# Shaping a nanobody against a PadR domain

The target was a bacterial transcription regulator PadR N-terminal domain-containing protein. The site considered here comprised a helix, two strands and the long loop between them.

Target sequence: MSVDNIKAQMRKGILEYCILLLLRDRKLYANDIIEALKEADLIVVEGTLYPLLSRLKRAGLLSYNKAESPQQGPPRKYYGLTEIGQRFLEQLGDNWNALEKTVNKLKNNSFILPANENTL

The starting binder was a 119-residue nanobody, numbered sequentially along its chain.

Starting sequence: QVQLVESGGGLVQPGGSLRLSCAASGFTVSEYWMYWVRQAPGKGPEWLSHMDPETGETKYTDSVKGRFTISRDNAKNTLYLQMNSLKPDDTAVYYCVAEEDGVPDIYYWGQGTQVTVSS

A model of the two together, with the target as the first chain:
């Protein structure tokens, strides 16, 4: 197992949560999602993002509307969270906060082992 | 594998009517966003009408609203455009276009059918 493999697994688990975070209070076109992730230092290509959007929509976490196009071209899809997606985001946020606390506690080495025997 | 074949075009006098058909294969018409688009000589494409796959709701551009009607026959997997009160300005190649539902902005085009409105 390489460091690159571990990094990839960690990144995969975060990307869906980041997409839900972006969409918590706004609707975005898919290219806007890519740009917003890039602004947050998470570079994602269409080949990675589009299957995730499709999967999240099929799971009922996202929906899209079509913006009316008063001019040329077809109306474009913009994505937002469903009510179920909002609840998932809250649960994932709670889980992320708990994970962050665990990692910080271990990094800081500030917890006390069950070491009553060390009161000596 | 996705194919769209338009038919029903031809020469018609002003005030006349035509019904265009678009036979689809490789996908189910009711699961895709379906469009009619026309292109007149020397002009860019004009997106005339579309149908929402989930609701069946139809929309039209102002230039054809009230004269053209988009519809579908799910049993035949076919999209239609009923064109009434045709004008010379309606002369164009008419295209059927399908947009995949779950994937952003992927469009499949038919070959087109010529409609000519003249005296």
């Amino acid at each position: 197992m390489s460091v690159d493999n571990i990094k990839a697994q960690m990144r995969k688990g975060i990307l869906e949560y980041c997409i839900l975070l972006l969409l918590r209070d706004r609707k975005l076109y898919a290219n806007d999602i890519i740009e917003a992730l890039k602004e947050a230092d998470l570079i994602v290509v269409e080949g990675t993002l589009y299957p995730l959007l499709s999967r999240l929509k099929r799971a009922g976490l996202l929906s899209y509307n079509k913006a009316e196009s008063p001019q040329q071209g077809p109306p474009r899809k913009y994505y937002g969270l469903t009510e179920i997606g909002q609840r998932f985001l809250e649960q994932l946020g709670d889980n992320w906060n708990a994970l962050e606390k665990t990692v910080n506690k271990l990094k800081n080495n500030s917890f006390i082992l069950p070491a009553n025997e060390n009161t000596l | 594998q996705v194919q769209l074949v338009e038919s029903g075009g031809g020469l018609v006098q002003p005030g006349g009517s035509l019904r265009l058909s678009c036979a689809a294969s490789g996908f189910t018409v009711s699961e895709y966003w379906m469009y009619w688009v026309r292109q007149a000589p020397g002009k860019g494409p004009e997106w005339l009408s579309h149908m929402d796959p989930e609701t069946g709701e139809t929309k039209y551009t102002d230039s054809v609203k009230g004269r053209f009607t988009i519809s579908r026959d799910n049993a035949k997997n076919t999209l239609y455009l009923q064109m009434n009160s045709l004008k010379p300005d309606d002369t164009a190649v008419y295209y059927c276009v399908a947009e995949e539902d779950g994937v952003p902005d992927i469009y499949y085009w038919g070959q087109g059918t010529q409609v000519t409105v003249s005296s």

Every structure and binding outcome described here was computed, not measured.

## Round 1: Y35W and G102R

Under Y35W and G102R, predicted binding was impaired. The edits enlarged a CDR1 aromatic and put a positive charge in CDR3. Neither the starting design nor the variant had a reliable pose, so contacts could not explain the difference.

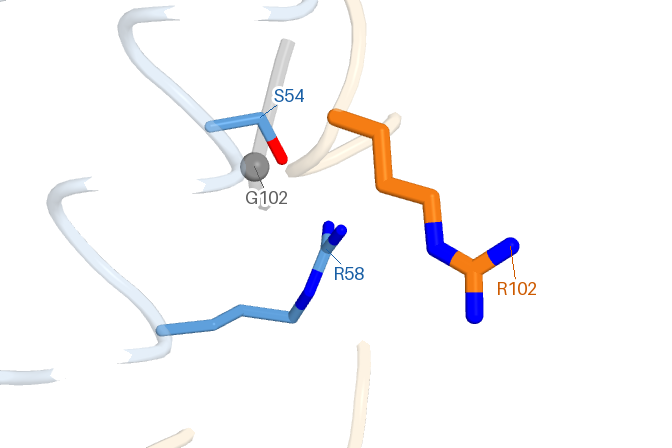
G102R is shown with target S54 and R58, with the old side chain gray, the new one orange and target residues blue. Dashes in these pictures mark polar contacts in a single prediction; the text counts only contacts that most of the models share.

## Round 2: D101M

The D101M variant was predicted to bind worse. A CDR3 carboxylate gave way to a flexible, nonpolar chain. The charge may have been useful, but the binder's placement remained uncertain.

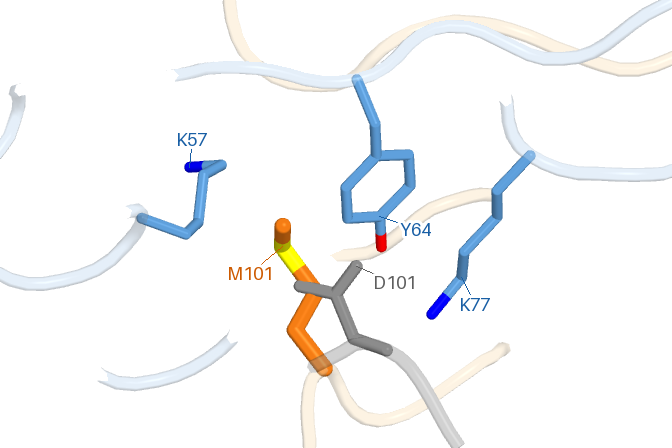
D101M is shown with target K57, Y64 and K77.

## Round 3: E99L and G102L

Bearing E99L and G102L, the binder was modelled to bind less strongly. The leucines made CDR3 more hydrophobic and removed an acid, without producing a dependable pose.

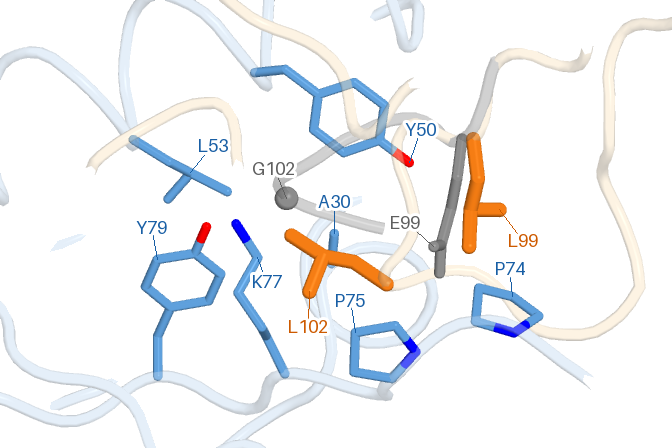
E99L and G102L are shown with target Y50, L53, P74, P75 and K77.

## Round 4: W33F and P104D

The set W33F and P104D roughly matched the best design so far in predicted binding. A smaller CDR1 ring and an extra CDR3 acid left the pose unresolved, and neither was kept.

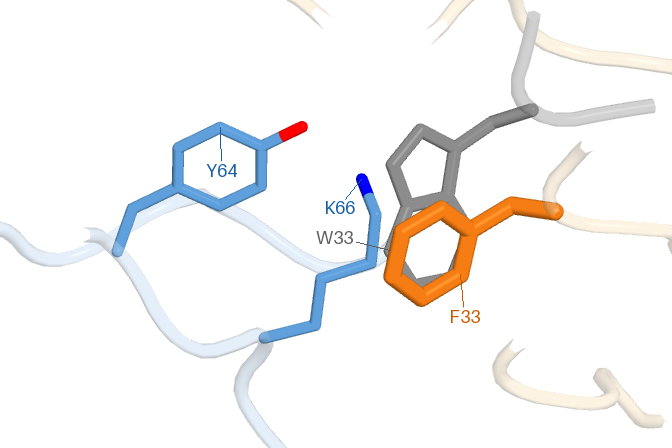
W33F is shown with target Y64 and K66.

## Round 5: W33E, E54W and P104W

Between the variant with W33E, E54W and P104W and the best design so far, the latter was the better predicted binder. Trading CDR1's tryptophan for new ones in CDR2 and CDR3 yielded no trustworthy contacts.

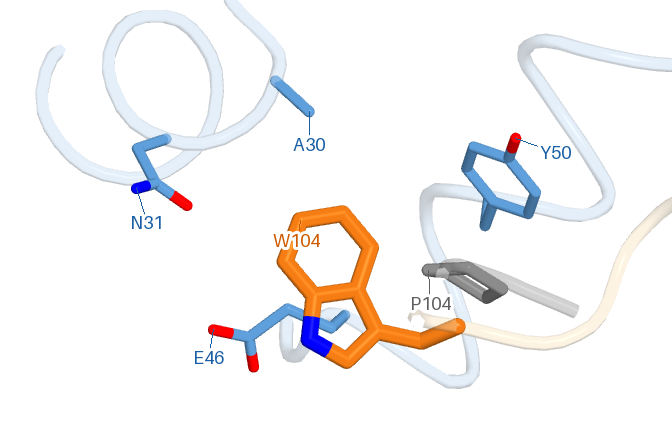
P104W is shown with target A30, N31, E46 and Y50.

## Round 6: E54G and Y107S

E54G and Y107S were expected to lower affinity. They stripped an acid from CDR2 and a ring from CDR3. With the pose still unsettled, neither loss could be singled out.

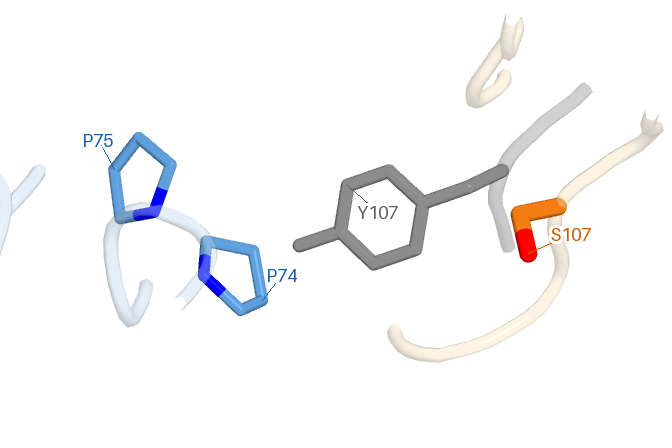
Y107S is shown with target P74 and P75.

## Round 7: Y35R and Y107W

With Y35R and Y107W, computed binding was impaired. A CDR1 ring became a cation and a CDR3 ring grew, again with no reliable contacts to interpret.

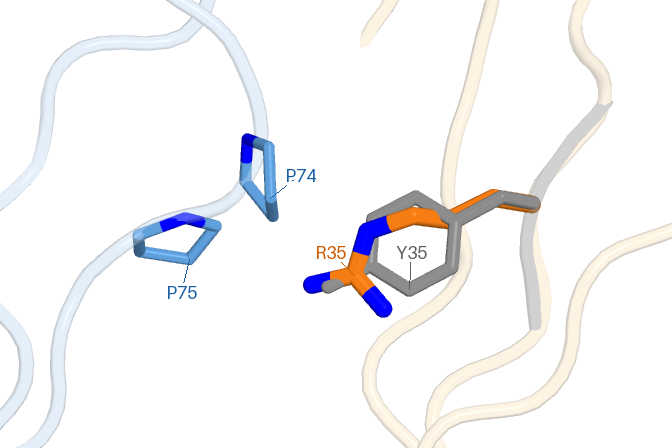
Y35R is shown with target P74 and P75.

## Round 8: Y32A, V103P and P104D

The variant with Y32A, V103P and P104D was predicted to bind about the same. Trimming CDR1, shifting CDR3's proline and adding an acid did not settle the pose. The starting sequence remained the best design so far.

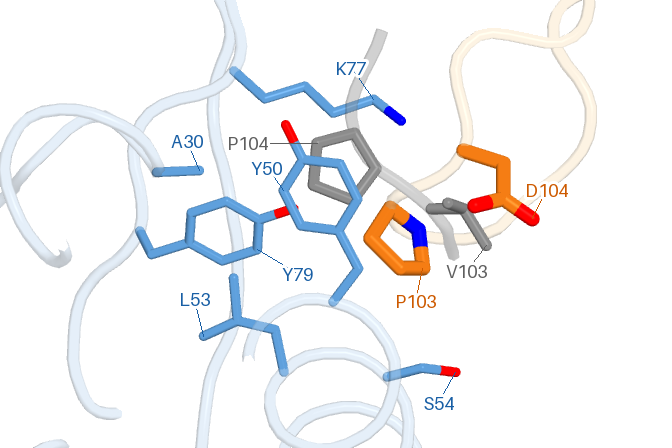
V103P and P104D are shown with target Y50, L53, S54 and K77.

## Round 9: H50F, D52N and P104E

Carrying H50F, D52N and P104E, the binder was predicted to bind far more strongly, and a credible pose emerged. In CDR2, F50 packed against target K66, A67, E68 and P75, while N52 hydrogen-bonded to target N65. In CDR3, the backbone of E104 hydrogen-bonded to target K77.

Phenylalanine plausibly suited the nonpolar surfaces of proline and the lysine stem, and removing the binder's proline freed a backbone constrained by its ring. No edit could take sole credit, and all three were carried forward.

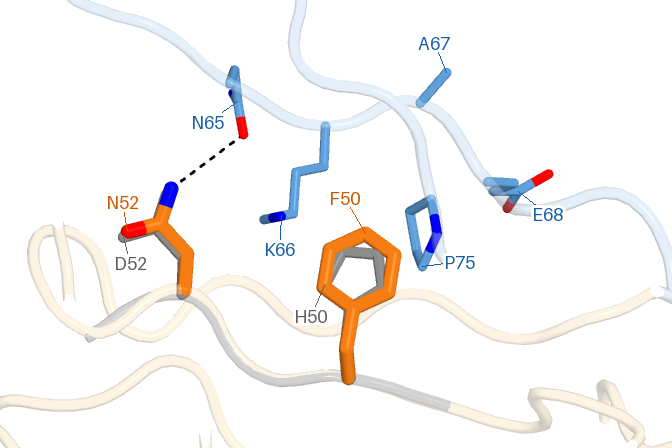
H50F and D52N are shown with target N65, K66, A67, E68 and P75.

## Round 10: F50Y and E99I

The pair F50Y and E99I underperformed the best design so far in predicted binding. The binder's new tyrosine only grazed target E68. Its E99 had formed salt bridges with target K66 and K77, whereas isoleucine merely brushed K66 and P74.

The pose shifted, and binder W33 and Y35 lost their hydrogen bonds to target Y64 and K66. New contacts, including salt bridges from binder K59 to target E68 and binder D101 to target K77, apparently did not compensate. Both edits were dropped.

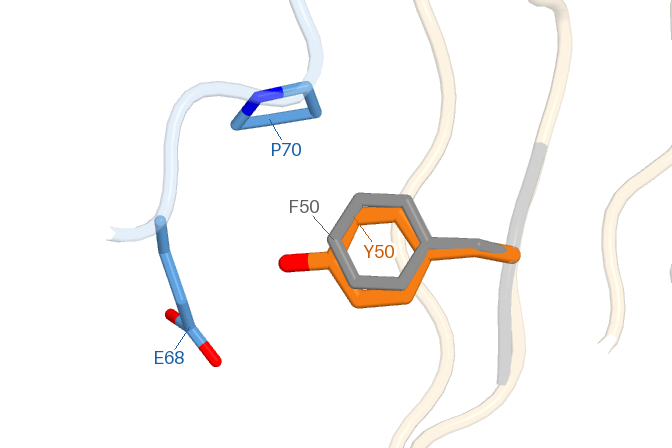
F50Y is shown with target E68 and P70.

## Round 11: G102K

Of the G102K variant and the best design so far, the better predicted binder was the variant. Like glycine, the lysine hydrogen-bonded through its backbone to target Y64 and K77. Its neighbors changed more: binder V103 gained packing against target K57, and E104 a hydrogen bond to target S54. Binder F50 and K59 lost packing against target A67 and E68, respectively.

The benefit therefore seemed indirect, perhaps from a slight reseating of CDR3. G102K was retained.

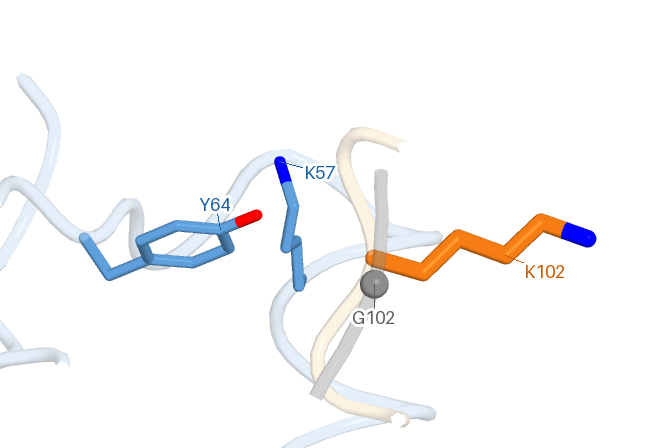
G102K is shown with target K57 and Y64.

## Round 12: D101L, K102F and Y107M

D101L, K102F and Y107M were expected to lower affinity sharply. Binder D101 had made a salt bridge with target K57 and a hydrogen bond to Y64, while leucine offered only a backbone bond to Y64. F102 lay against target K57 and R58 but lacked the former backbone bonds. M107 scarcely reached target P74, where tyrosine had packed.

The pose moved, and binder V103 lost its packing on target L53, S54 and K57. A few new CDR2 contacts evidently could not replace this CDR3 network, and the edits were discarded.

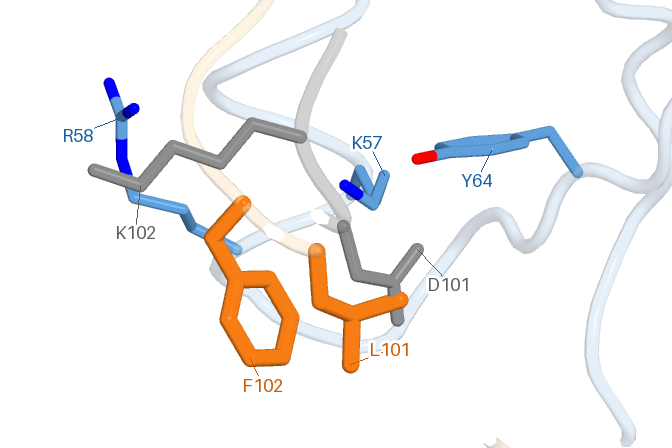
D101L and K102F are shown with target K57, R58 and Y64.

## Round 13: K59Q, E99R and K102R

Under K59Q, E99R and K102R, predicted binding was severely impaired, and no reliable pose survived. Binder K59 had made only glancing contacts, and K102 had bonded through its backbone. E99R, however, reversed a charge that had paired with target K66 and K77. Repulsion was a plausible cause, although this combination could not establish it.

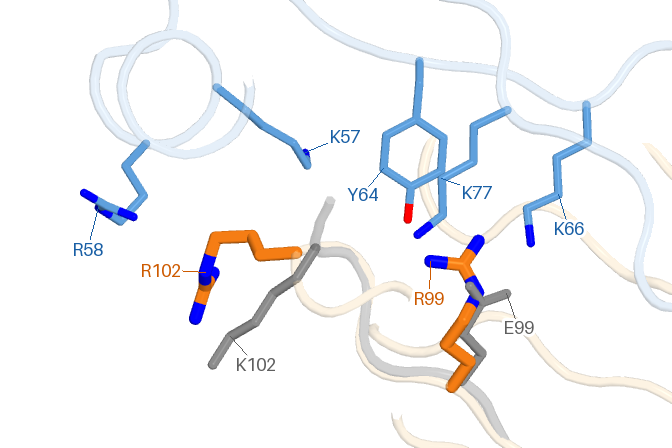
E99R and K102R are shown with target K57, R58, Y64, K66 and K77.

## Round 14: E54K and Y107F

The variant with E54K and Y107F was predicted to bind better. Binder F107 packed on target P74 as tyrosine had, suggesting that the hydroxyl was dispensable. Binder E54 had made no stable contact, and its lysine replacement sat near target K57, a normally unfavorable pairing. Binder D101 gained a backbone hydrogen bond to that same K57.

These contacts did not fully explain the improvement. Both edits were carried forward.

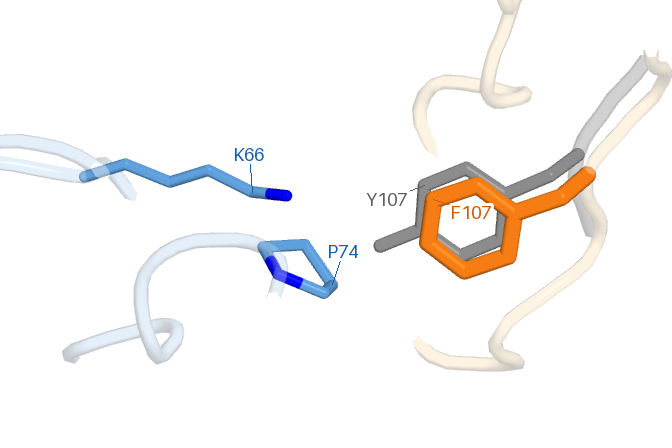
Y107F is shown with target K66 and P74.

## Round 15: W33Q, D101W and K102M

Bearing W33Q, D101W and K102M, the binder was modelled to bind far less strongly and could no longer be placed with confidence. Its W33 had packed along target Y64, N65 and K66 and hydrogen-bonded to Y64. Glutamine lacked that broad face, and tryptophan could not reproduce D101's salt bridge to target K57. Either loss, or a disturbance of the backbone bonds at binder position 102, could have contributed.

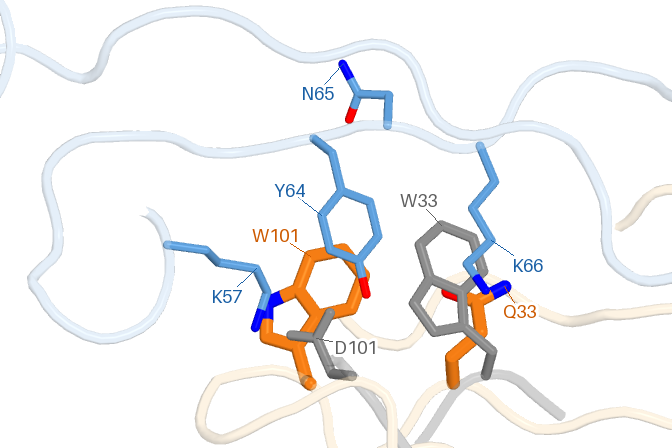
W33Q and D101W are shown with target K57, Y64, N65 and K66.

## Round 16: Y35R and F50L

The pair Y35R and F50L fell far short of the best design so far in predicted binding, leaving no dependable pose. Binder Y35 had hydrogen-bonded to target K66 and packed on P74 and P75, while F50 had covered K66, P70 and P75. Removing both rings probably deprived this proline-rich loop of flat packing surfaces, and arginine may also have repelled K66.

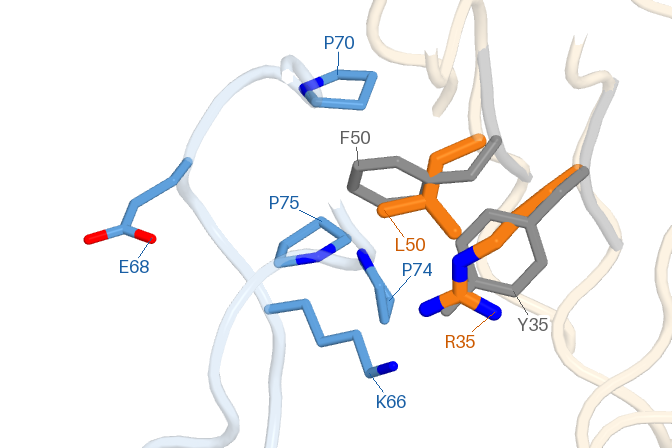
Y35R and F50L are shown with target K66, E68, P70, P74 and P75.

## Round 17: F50Q

Between the F50Q variant and the best design so far, predicted binding favored the latter. Glutamine kept the packing on target P75 but lost K66 and P70, and a new hydrogen bond from binder K59 to the backbone of target K66 did not make up the deficit. This lone edit supported the inference that binder position 50 preferred a nonpolar ring.

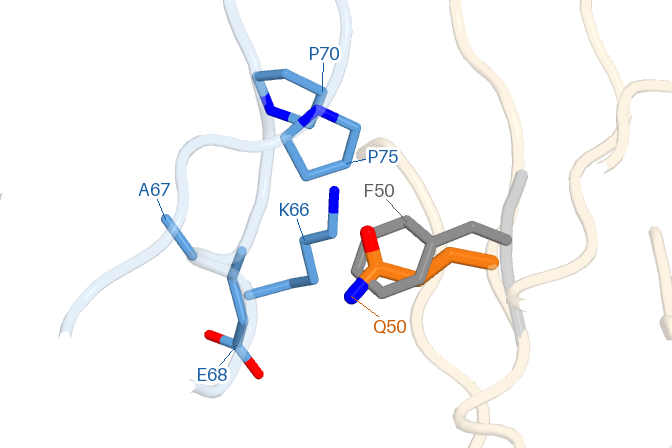
F50Q is shown with target K66, A67, E68, P70 and P75.

## What the predictions favored

The best design overall came from round 14 and carried H50F, D52N, E54K, G102K, P104E and Y107F. It was predicted to bind far better than the start, with moderate confidence in its interface.

Final sequence: QVQLVESGGGLVQPGGSLRLSCAASGFTVSEYWMYWVRQAPGKGPEWLSFMNPKTGETKYTDSVKGRFTISRDNAKNTLYLQMNSLKPDDTAVYYCVAEEDKVEDIFYWGQGTQVTVSS

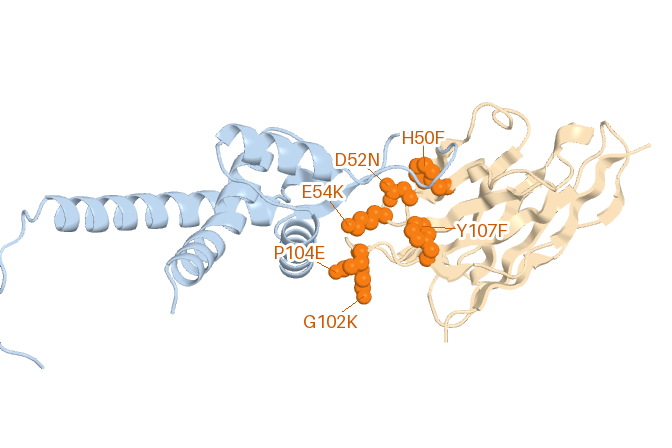
The final complex is shown with the target pale blue, the binder pale orange and side chains that differ from the start as orange spheres.

The predictions favored aromatic side chains along the target's strand and proline-rich loop: binder W33 against Y64 through K66, Y35 and F50 against K66 and the prolines, and F107 against P74. Binder N52 supplied an amide for target N65, and framework residues W47, Y60 and T61 added hydrogen bonds along the loop.

In CDR3, they favored acids facing the target's lysines: E99 with K66 and K77, D101 with K57, and D105 with K77. Nonpolar binder V103 rested on the target helix, E104 hydrogen-bonded to target S54, and the backbone of binder positions 102 to 104 engaged target K77. Lysine was preferred to glycine at 102.

The changes to avoid were a polar replacement for binder F50, removal of the rings at 33, 35 or 107, and loss or reversal of the charges at 99 and 101. Most of these were tested only alongside other edits, so their individual costs remained uncertain.